A nanobody against a TRAM domain-containing protein

The surface that the nanobody covered on its target, a TRAM domain-containing protein, was built mainly from β-strands, with adjoining loops and a short helical stretch. It mixed hydrophobic side chains with acidic and basic ones.

Target sequence: MEDQVDEEVKNERVHRLITLNDQLAKEYASRFEGEVLEVIPEEHITEGNQENLIAGYTDNYLRVVFEGSDELIGKLVKVKITKAGYPHNEGQFVRVLEEQLS

Starting nanobody (VHH) sequence: QVQLVESGGGLVQPGGSLRLSCAASGFTFSNYQMTWVRQAPGKGPEWIALIIGSYGENRTDSTKGRFTISRDNAKNTLYLQMTSLKPEDTALYYCAKPEDDTGDPDYRGPGTQVTVSS

A model of the two together, with the target as the first chain:
């Protein structure tokens, strides 16, 4: 017969798991600083004084924000990870990817 | 073979304007960011502007509001519109395709001389 866990304890356990997950995500992302990864930008964002930021996810699930124009949204691009962080990583556009490696 | 050829430089009086062009070939121009760099006598190279897609950004405070980078992907051409020119803008101006993830080195053109003098 299972004991019923108090609602307040369940909420604290979920909060601790979310916090740990954020720390692990930041640690994982830091391994990729300096790496060039593939991204499909999906949205325009505004952050502070920067109005020409676009964002998307890498194939290994890093959210990357970088400077670019909206015409890049929906295209497969290469982005260098310049600063790992949470809730997102910063990147620098490299090029649009139209053909595979030689 | 990547080639970049600048044009549009010359002698101009202070307060004048010039438009520099950079003709690109040997790569898919529209896929890459492009930059303008200048080198004044006795100084190191100075990165003055970049363009990513249609987004252009000035990288040097002294040219802010006076220089505008743009491109025409249909013509494979990069532009630098310069206004309110000052003697301190005198330099060799060249366009560059930065090193990319394939290991290709930076490519730059031979440059075009801009001289601002009375």
């Amino acid at each position: 017969m299972e004991d019923q866990v108090d609602e307040e304890v369940k909420n604290e356990r979920v909060h601790r798991l979310i916090t740990l997950n954020d720390q692990l995500a930041k640690e994982y992302a830091s391994r990729f600083e300096g790496e060039v990864l593939e991204v499909i930008p999906e949205e325009h964002i505004t952050e502070g004084n920067q109005e020409n930021l676009i964002a998307g996810y890498t194939d290994n699930y890093l959210r990357v924000v970088f400077e670019g124009s909206d015409e890049l949204i929906g295209k497969l691009v290469k982005v260098k990870i310049t600063k790992a962080g949470y809730p997102h990583n910063e990147g620098q556009f490299v090029r649009v990817l139209e053909e595979q490696l030689s | 073979q990547v080639q970049l050829v600048e044009s549009g430089g010359g002698l101009v009086q202070p307060g004048g304007s010039l438009r520099l062009s950079c003709a690109a070939s040997g790569f898919t121009f529209s896929n890459y960011q492009m930059t303008w760099v200048r080198q004044a006598p006795g100084k190191g190279p100075e990165w003055i502007a970049l363009i990513i897609g249609s987004y252009g950004e000035n990288r040097t405070d002294s040219t802010k509001g006076r220089f505008t980078i743009s491109r025409d992907n249909a013509k494979n051409t990069l532009y630098l519109q310069m206004t309110s020119l000052k003697p301190e803008d005198t330099a060799l101006y060249y366009c560059a395709k930065p090193e990319d993830d394939t290991g290709d080195p930076d490519y730059r053109g031979p440059g075009t001389q801009v001289t601002v003098s009375s």

All structures, and all judgments of whether binding rose, fell or held, came from computation rather than measurement. Residues were numbered sequentially along each chain, not by an antibody scheme. Each variant was made from the best design so far, called the parent sequence, and compared with it.

1. N31Y+E57R changed CDR1 and CDR2 of the starting binder, which had no reliable placement from which to read contacts. With the pair in place, the binder was predicted to outperform the parent sequence by far, and both mutations were kept. Y31 formed a main-chain hydrogen bond with target V96 and lay against V96 and E99. R57 rested on target E51 and E67, forming a salt bridge with the latter. Reversing the charge beside these acids plausibly helped, though neither mutation could be credited alone.

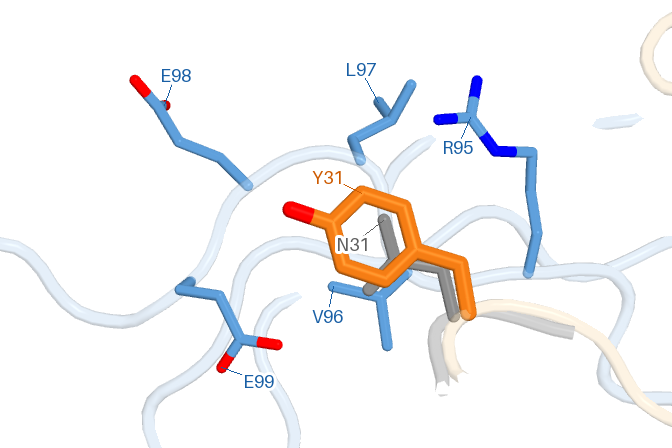
N31Y beside target R95, V96 and E99, with the old side chain gray, the new one orange and target residues blue. These views use one predicted model apiece and draw its polar contacts as dashes; some don't hold up in repeat predictions, and the text doesn't count them.

2. G53K+D101Y replaced a CDR2 glycine that grazed target E71 and a CDR3 aspartate that formed a salt bridge with target K78. The computed verdict on binding was strongly unfavorable. The variant could not be placed with confidence. Loss of the ion pair, crowding where glycine had been, or both may have been responsible.

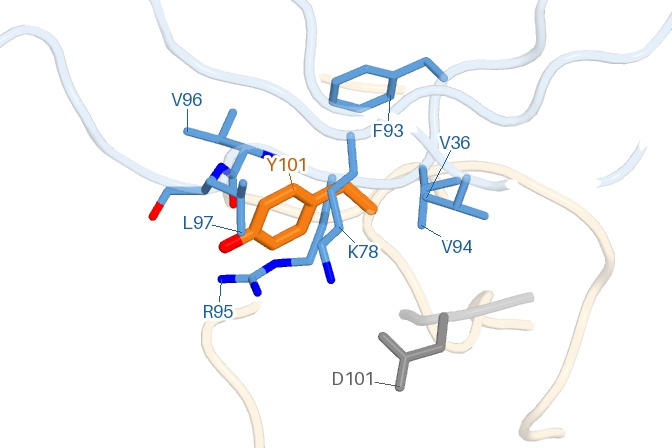
D101Y, laid onto the earlier design's pose, near target V36, K78 and V94.

3. Y32E+D101L removed a CDR1 tyrosine that lay against target R95 and hydrogen-bonded to it, along with the aspartate paired with target K78. This binder was modelled as a far weaker hit than the parent sequence. E32 formed a salt bridge with target R95, and L101 met target V36 and K80. However, binder Q33 and P98 lost their contacts with target V94, and binder T102 its bond to target K80. The new interactions apparently did not repay those losses.

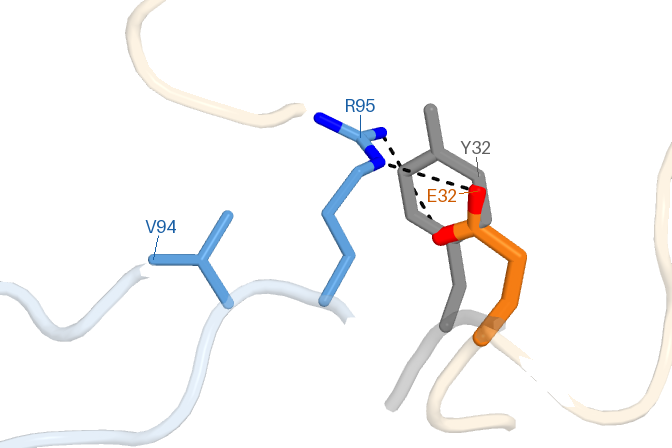
Y32E beside target V94 and R95.

4. Y31L+R57Y exchanged the tyrosine lying on target V96 and E99 and the arginine lying on target E51 and E67. Introducing the pair was expected to lower binding sharply. No dependable complex emerged. The loss of an aromatic surface and of a positive charge were both plausible causes.

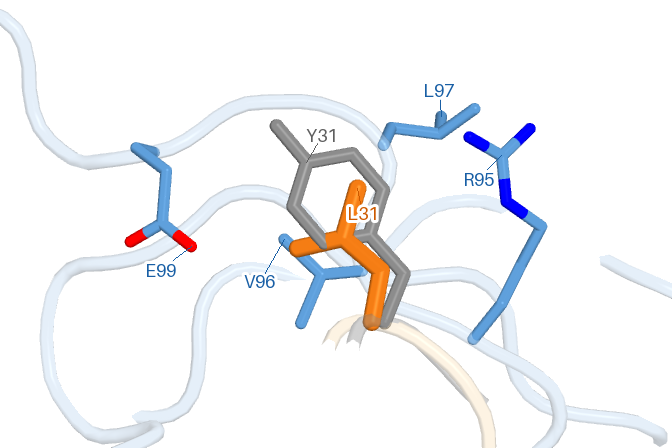
Y31L, superimposed on the earlier design's pose, near target V96 and E99.

5. L50N put a polar amide in place of a CDR2 leucine that only brushed target E67. With it, the binder roughly matched the parent sequence in predicted binding, and the mutation was not kept. N50 made no lasting contact. Binder I52 and R59 gained contacts with target E67, while binder Y55 lost interactions with target N52, E67 and S69, so gains and losses may have cancelled.

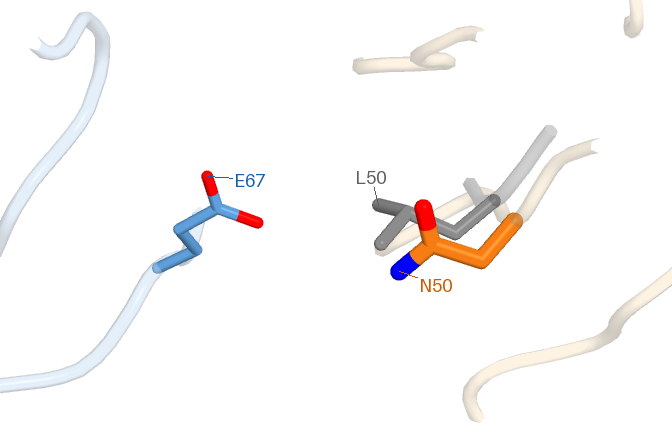
L50N beside target E67.

6. Y32Q+G103F altered the tyrosine on target R95 and a CDR3 glycine lightly touching target V36, K80 and V94. The modelled effect on binding was highly unfavorable. The binder had no trustworthy position on the target. Glutamine may have been a poor substitute for the ring, or phenylalanine too large for the space.

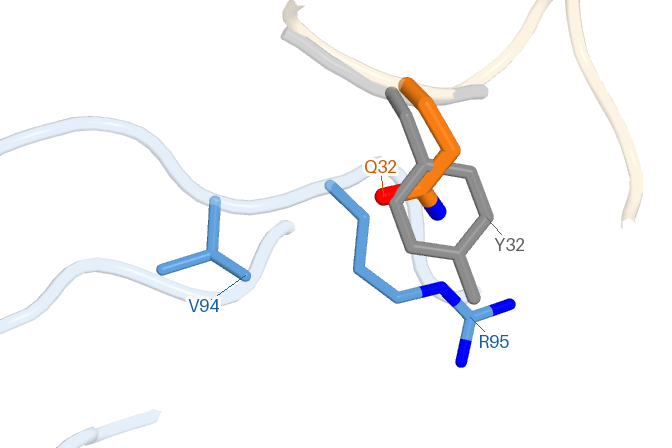
Y32Q, laid onto the earlier design's pose, with target V94 and R95.

7. L50E placed an acid where leucine had skimmed target E67. The result was a much weaker predicted hit than the parent sequence. E50 hydrogen-bonded to target Q92 but sat close to the negative charge of target E67, and binder Q33 and Y55 lost their bonds to the backbone of target F93 and N52, respectively. Since neutral asparagine had been tolerated, charge repulsion was the likely cause.

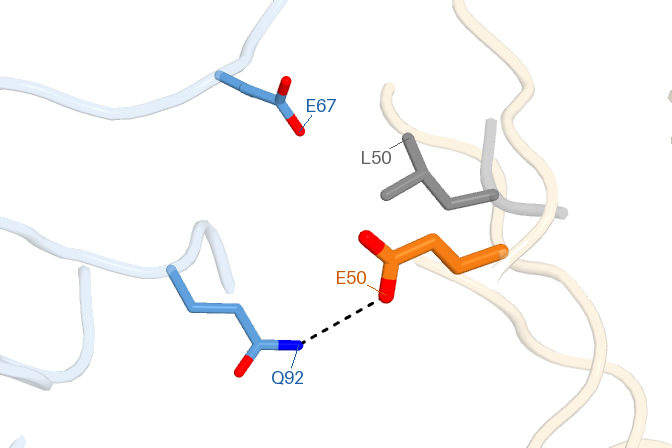
L50E with target E67 and Q92.

8. S54E replaced a CDR2 serine whose backbone hydrogen-bonded to target E71. Introducing it was predicted to raise binding, and it joined the parent sequence. E54 itself scarcely reached target E71. Elsewhere, binder L50 settled against target E67, while binder D100 lost its close packing with target R95. A small shift of the loops may have helped, but the contacts did not clearly explain the gain.

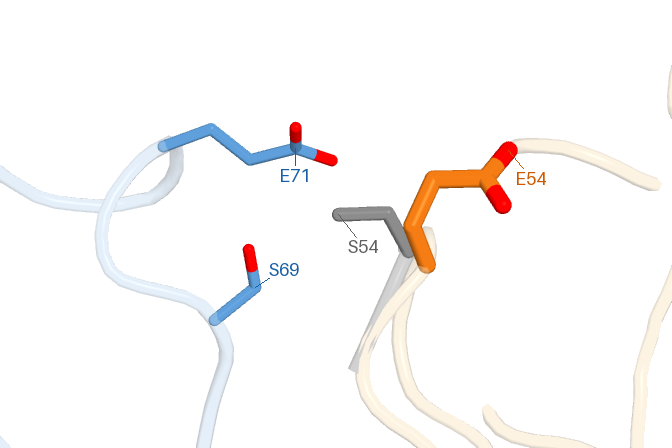
S54E near target S69 and E71.

9. Y32R changed only the tyrosine that lay against target R95 and hydrogen-bonded to it. With arginine in place, the binder fell far below the parent sequence in computed binding. No convincing bound arrangement was found. Giving up the phenol ring probably hurt, and a positive charge facing the target's arginine may have added to the cost.

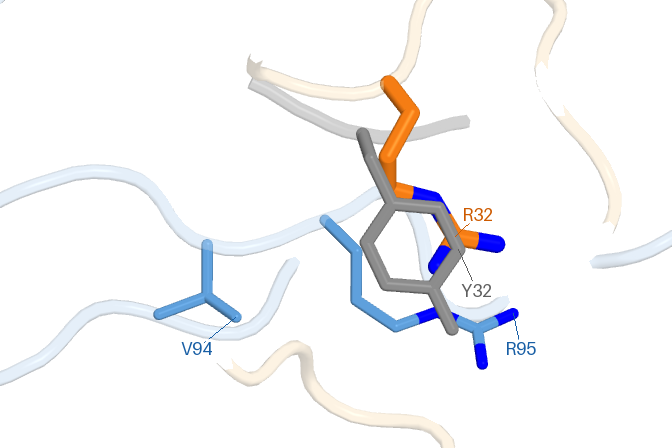
Y32R, overlaid on the earlier design's pose, beside target V94 and R95.

10. P105F replaced a CDR3 proline that had no persistent contact with the target. The predicted verdict on binding was favorable, and the mutation was carried forward. F105 made only glancing contact with target Q92, too little to explain the result. Because proline restricts the backbone, its removal may have let the loop sit more comfortably.

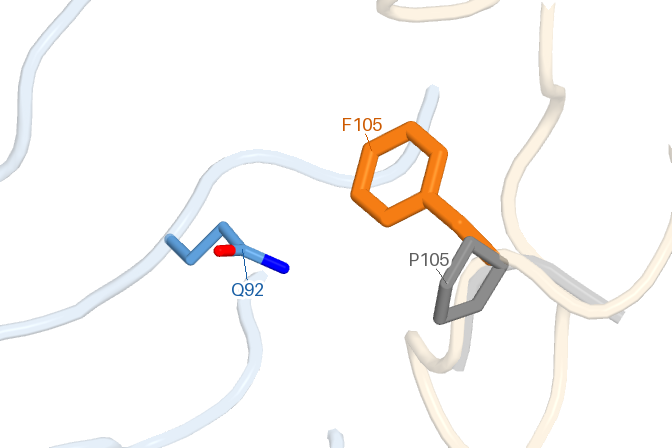
P105F near target Q92.

11. Y31R substituted arginine for the ring resting on target V96 and E99. This binder was computed to be a far weaker hit than the parent sequence. R31 kept the main-chain bond and packing with target V96 and formed a salt bridge with target E99, but it also approached the positive charge of target R95. That repulsion, together with loss of the ring, seemed to outweigh the new ion pair.

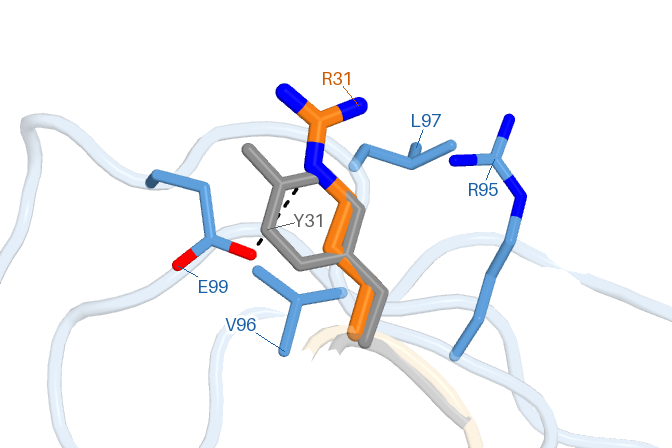
Y31R among target R95, V96 and E99.

12. Y55G removed a CDR2 side chain that lay across target N52, E67 and S69 and hydrogen-bonded to E67 and the backbone of N52. The mutation was expected to reduce binding greatly. G55 held no stable contact, and a new hydrogen bond from binder Q33 to target Q92 evidently did not compensate. The tyrosine appeared to be an anchor, supplying both surface and polar bonds.

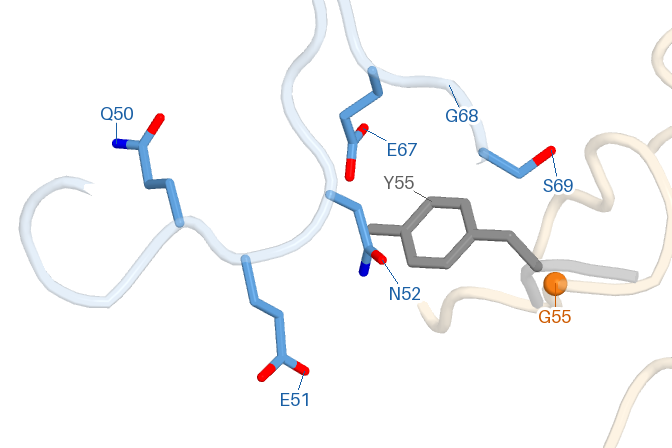
Y55G with target N52, E67 and S69.

13. R57L replaced the arginine that touched target E51 and formed a salt bridge with target E67. With leucine there, the binder was predicted to underperform the parent sequence by a wide margin. L57 still touched target E67, but the ion pair and the E51 contact were gone. Binder Y55 also lost its bond to target N52 and its contact with S69, suggesting that arginine both matched the acidic patch and steadied its neighbor.

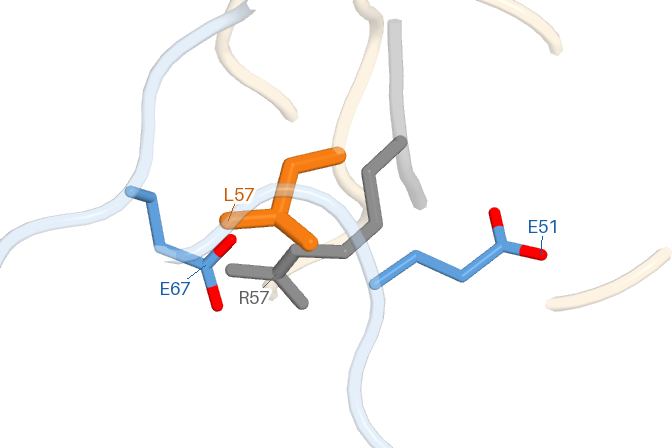
R57L beside target E51 and E67.

14. Q33L+I52Y changed residues that both lay against target F93. Binder Q33 also hydrogen-bonded to the backbone of target F93 and V94, and binder I52 touched target G68. The computed verdict was decidedly unfavorable, far below the parent sequence. L33 kept the packing and the main-chain bond to V94 but lost the bond to F93, while Y52 spread over target E71, L72, F93 and V96. Binder Y55 lost its bond to target E67, and binder R57 its contact with target E51. The missing amide or a displaced CDR2 could have been responsible.

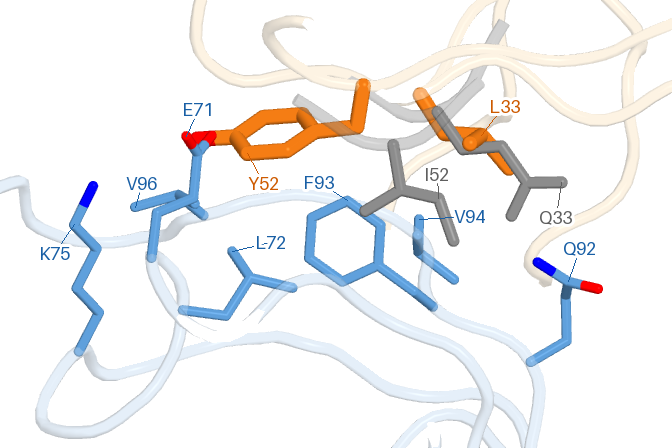
Q33L+I52Y near target E71, L72, F93, V94 and V96.

15. D100S removed a CDR3 carboxylate that formed a salt bridge with target R95. The variant was a comparable hit in the prediction, and the parent sequence stayed unchanged. S100 hydrogen-bonded to target K78 through both backbone and side chain, while binder T102 lost its bond to target K80. One set of polar contacts seemed to stand in for another.

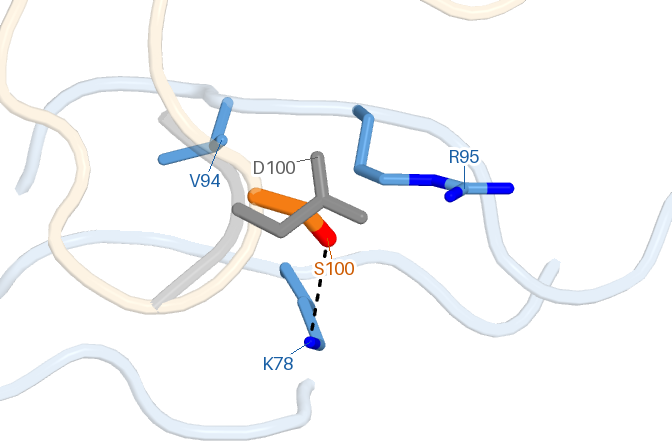
D100S with target K78, V94 and R95.

16. Q33Y+Y55F enlarged the glutamine bonded to the backbone of target F93 and took the hydroxyl from the tyrosine bonded to target N52 and E67. Introducing both was predicted to lower binding steeply. The model gave no reliable docking position. Either mutation could have broken hydrogen bonds, so the hydroxyl's own contribution remained unresolved.

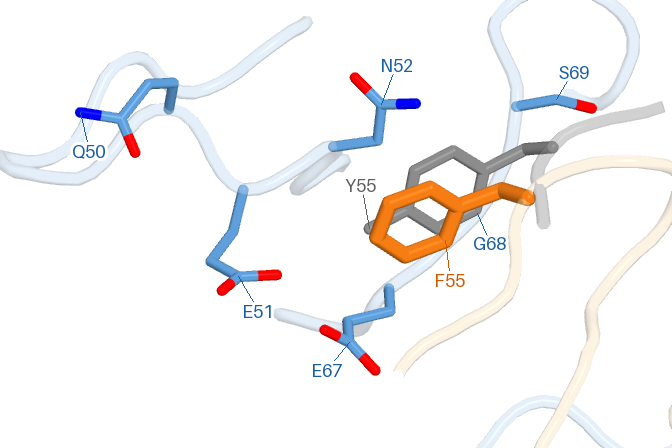
Y55F near target N52, E67 and S69.

17. Y32M put a flexible, uncharged side chain in place of the tyrosine on target R95. With it, the binder trailed the parent sequence by far in modelled binding. Its placement on the target was uncertain. As methionine brought no charge repulsion, the result pointed to a need for tyrosine's flat ring, its hydroxyl or both.

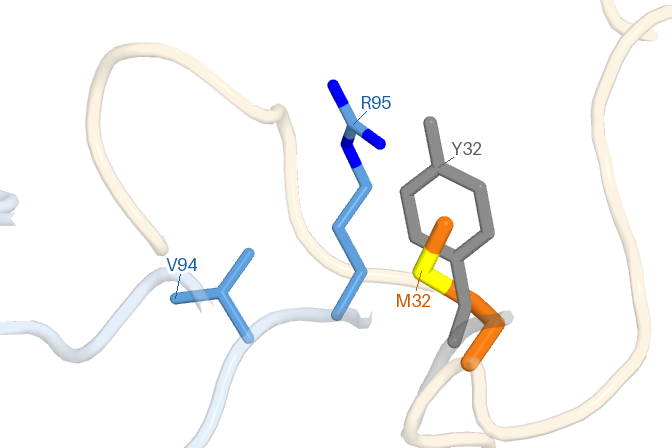
Y32M beside target V94 and R95.

18. Y31P+R57Y replaced the tyrosine whose main chain bonded to target V96 and the arginine paired with target E67. The predicted effect on binding was strongly unfavorable. No well-defined complex was obtained. Proline may have distorted the CDR1 backbone, and tyrosine could not supply the salt bridge, but their effects could not be separated.

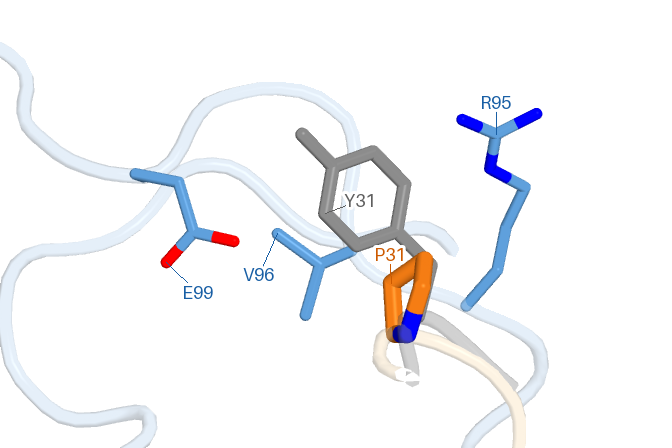
Y31P, laid onto the earlier design's pose, near target R95, V96 and E99.

19. L50V shortened the leucine that now rested against target E67. This binder was a weaker predicted hit than the parent sequence. V50 made no sustained contact, perhaps because it could not reach. Asparagine had also lacked contact without a penalty, but in an earlier parent sequence where leucine had little packing to lose.

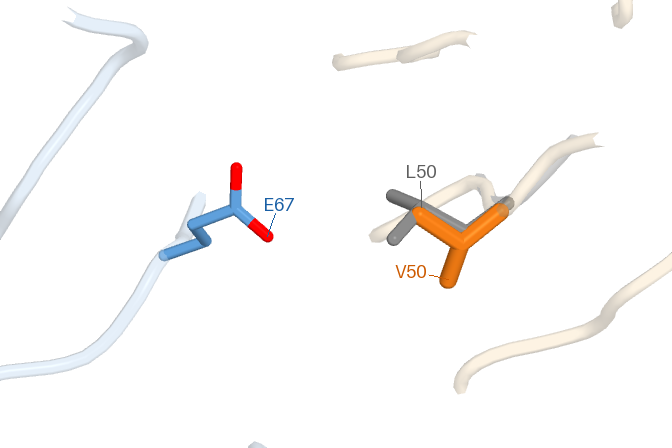
L50V beside target E67.

The best design overall was variant 10, which carried N31Y+S54E+E57R+P105F. It had a confidently modelled interface and was predicted to bind far better than the starting sequence.

Final sequence: QVQLVESGGGLVQPGGSLRLSCAASGFTFSYYQMTWVRQAPGKGPEWIALIIGEYGRNRTDSTKGRFTISRDNAKNTLYLQMTSLKPEDTALYYCAKPEDDTGDFDYRGPGTQVTVSS

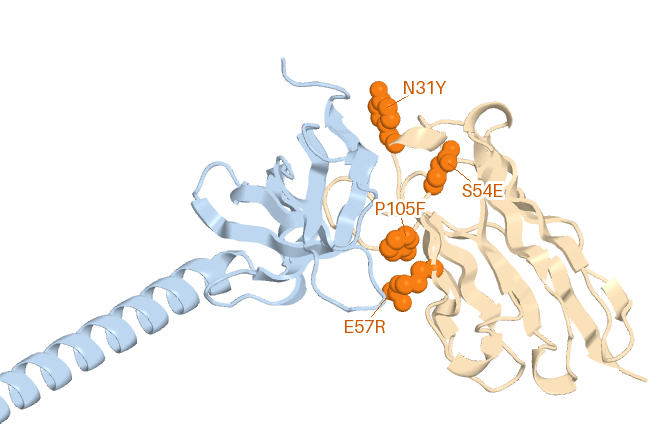
The whole final complex, with the target pale blue, the binder pale orange and side chains that differ from the start as orange spheres.

The predictions favored a CDR1 that followed the target from F93 to V96, with main-chain hydrogen bonds from binder positions 31 and 33. Tyrosine was preferred at 31, against target V96 and E99, and at 32, against target R95. Glutamine at 33 added a bond to the target backbone, although it was never changed alone. In CDR2, the acidic region around target E51 and E67 was best served by tyrosine at 55, arginine at 57 and leucine at 50, while binder I52 covered target G68 and F93.

In CDR3, binder D100, D101 and D104 paired with target R95, K78 and K80, respectively, supported by binder P98 and T102; serine was an acceptable substitute at 100. Glutamate at 54 and phenylalanine at 105 were favored despite little direct contact. The predictions argued against an acid at binder position 50, arginine at 31 or 32 near target R95, and giving up the interface tyrosines or the positive charge at 57.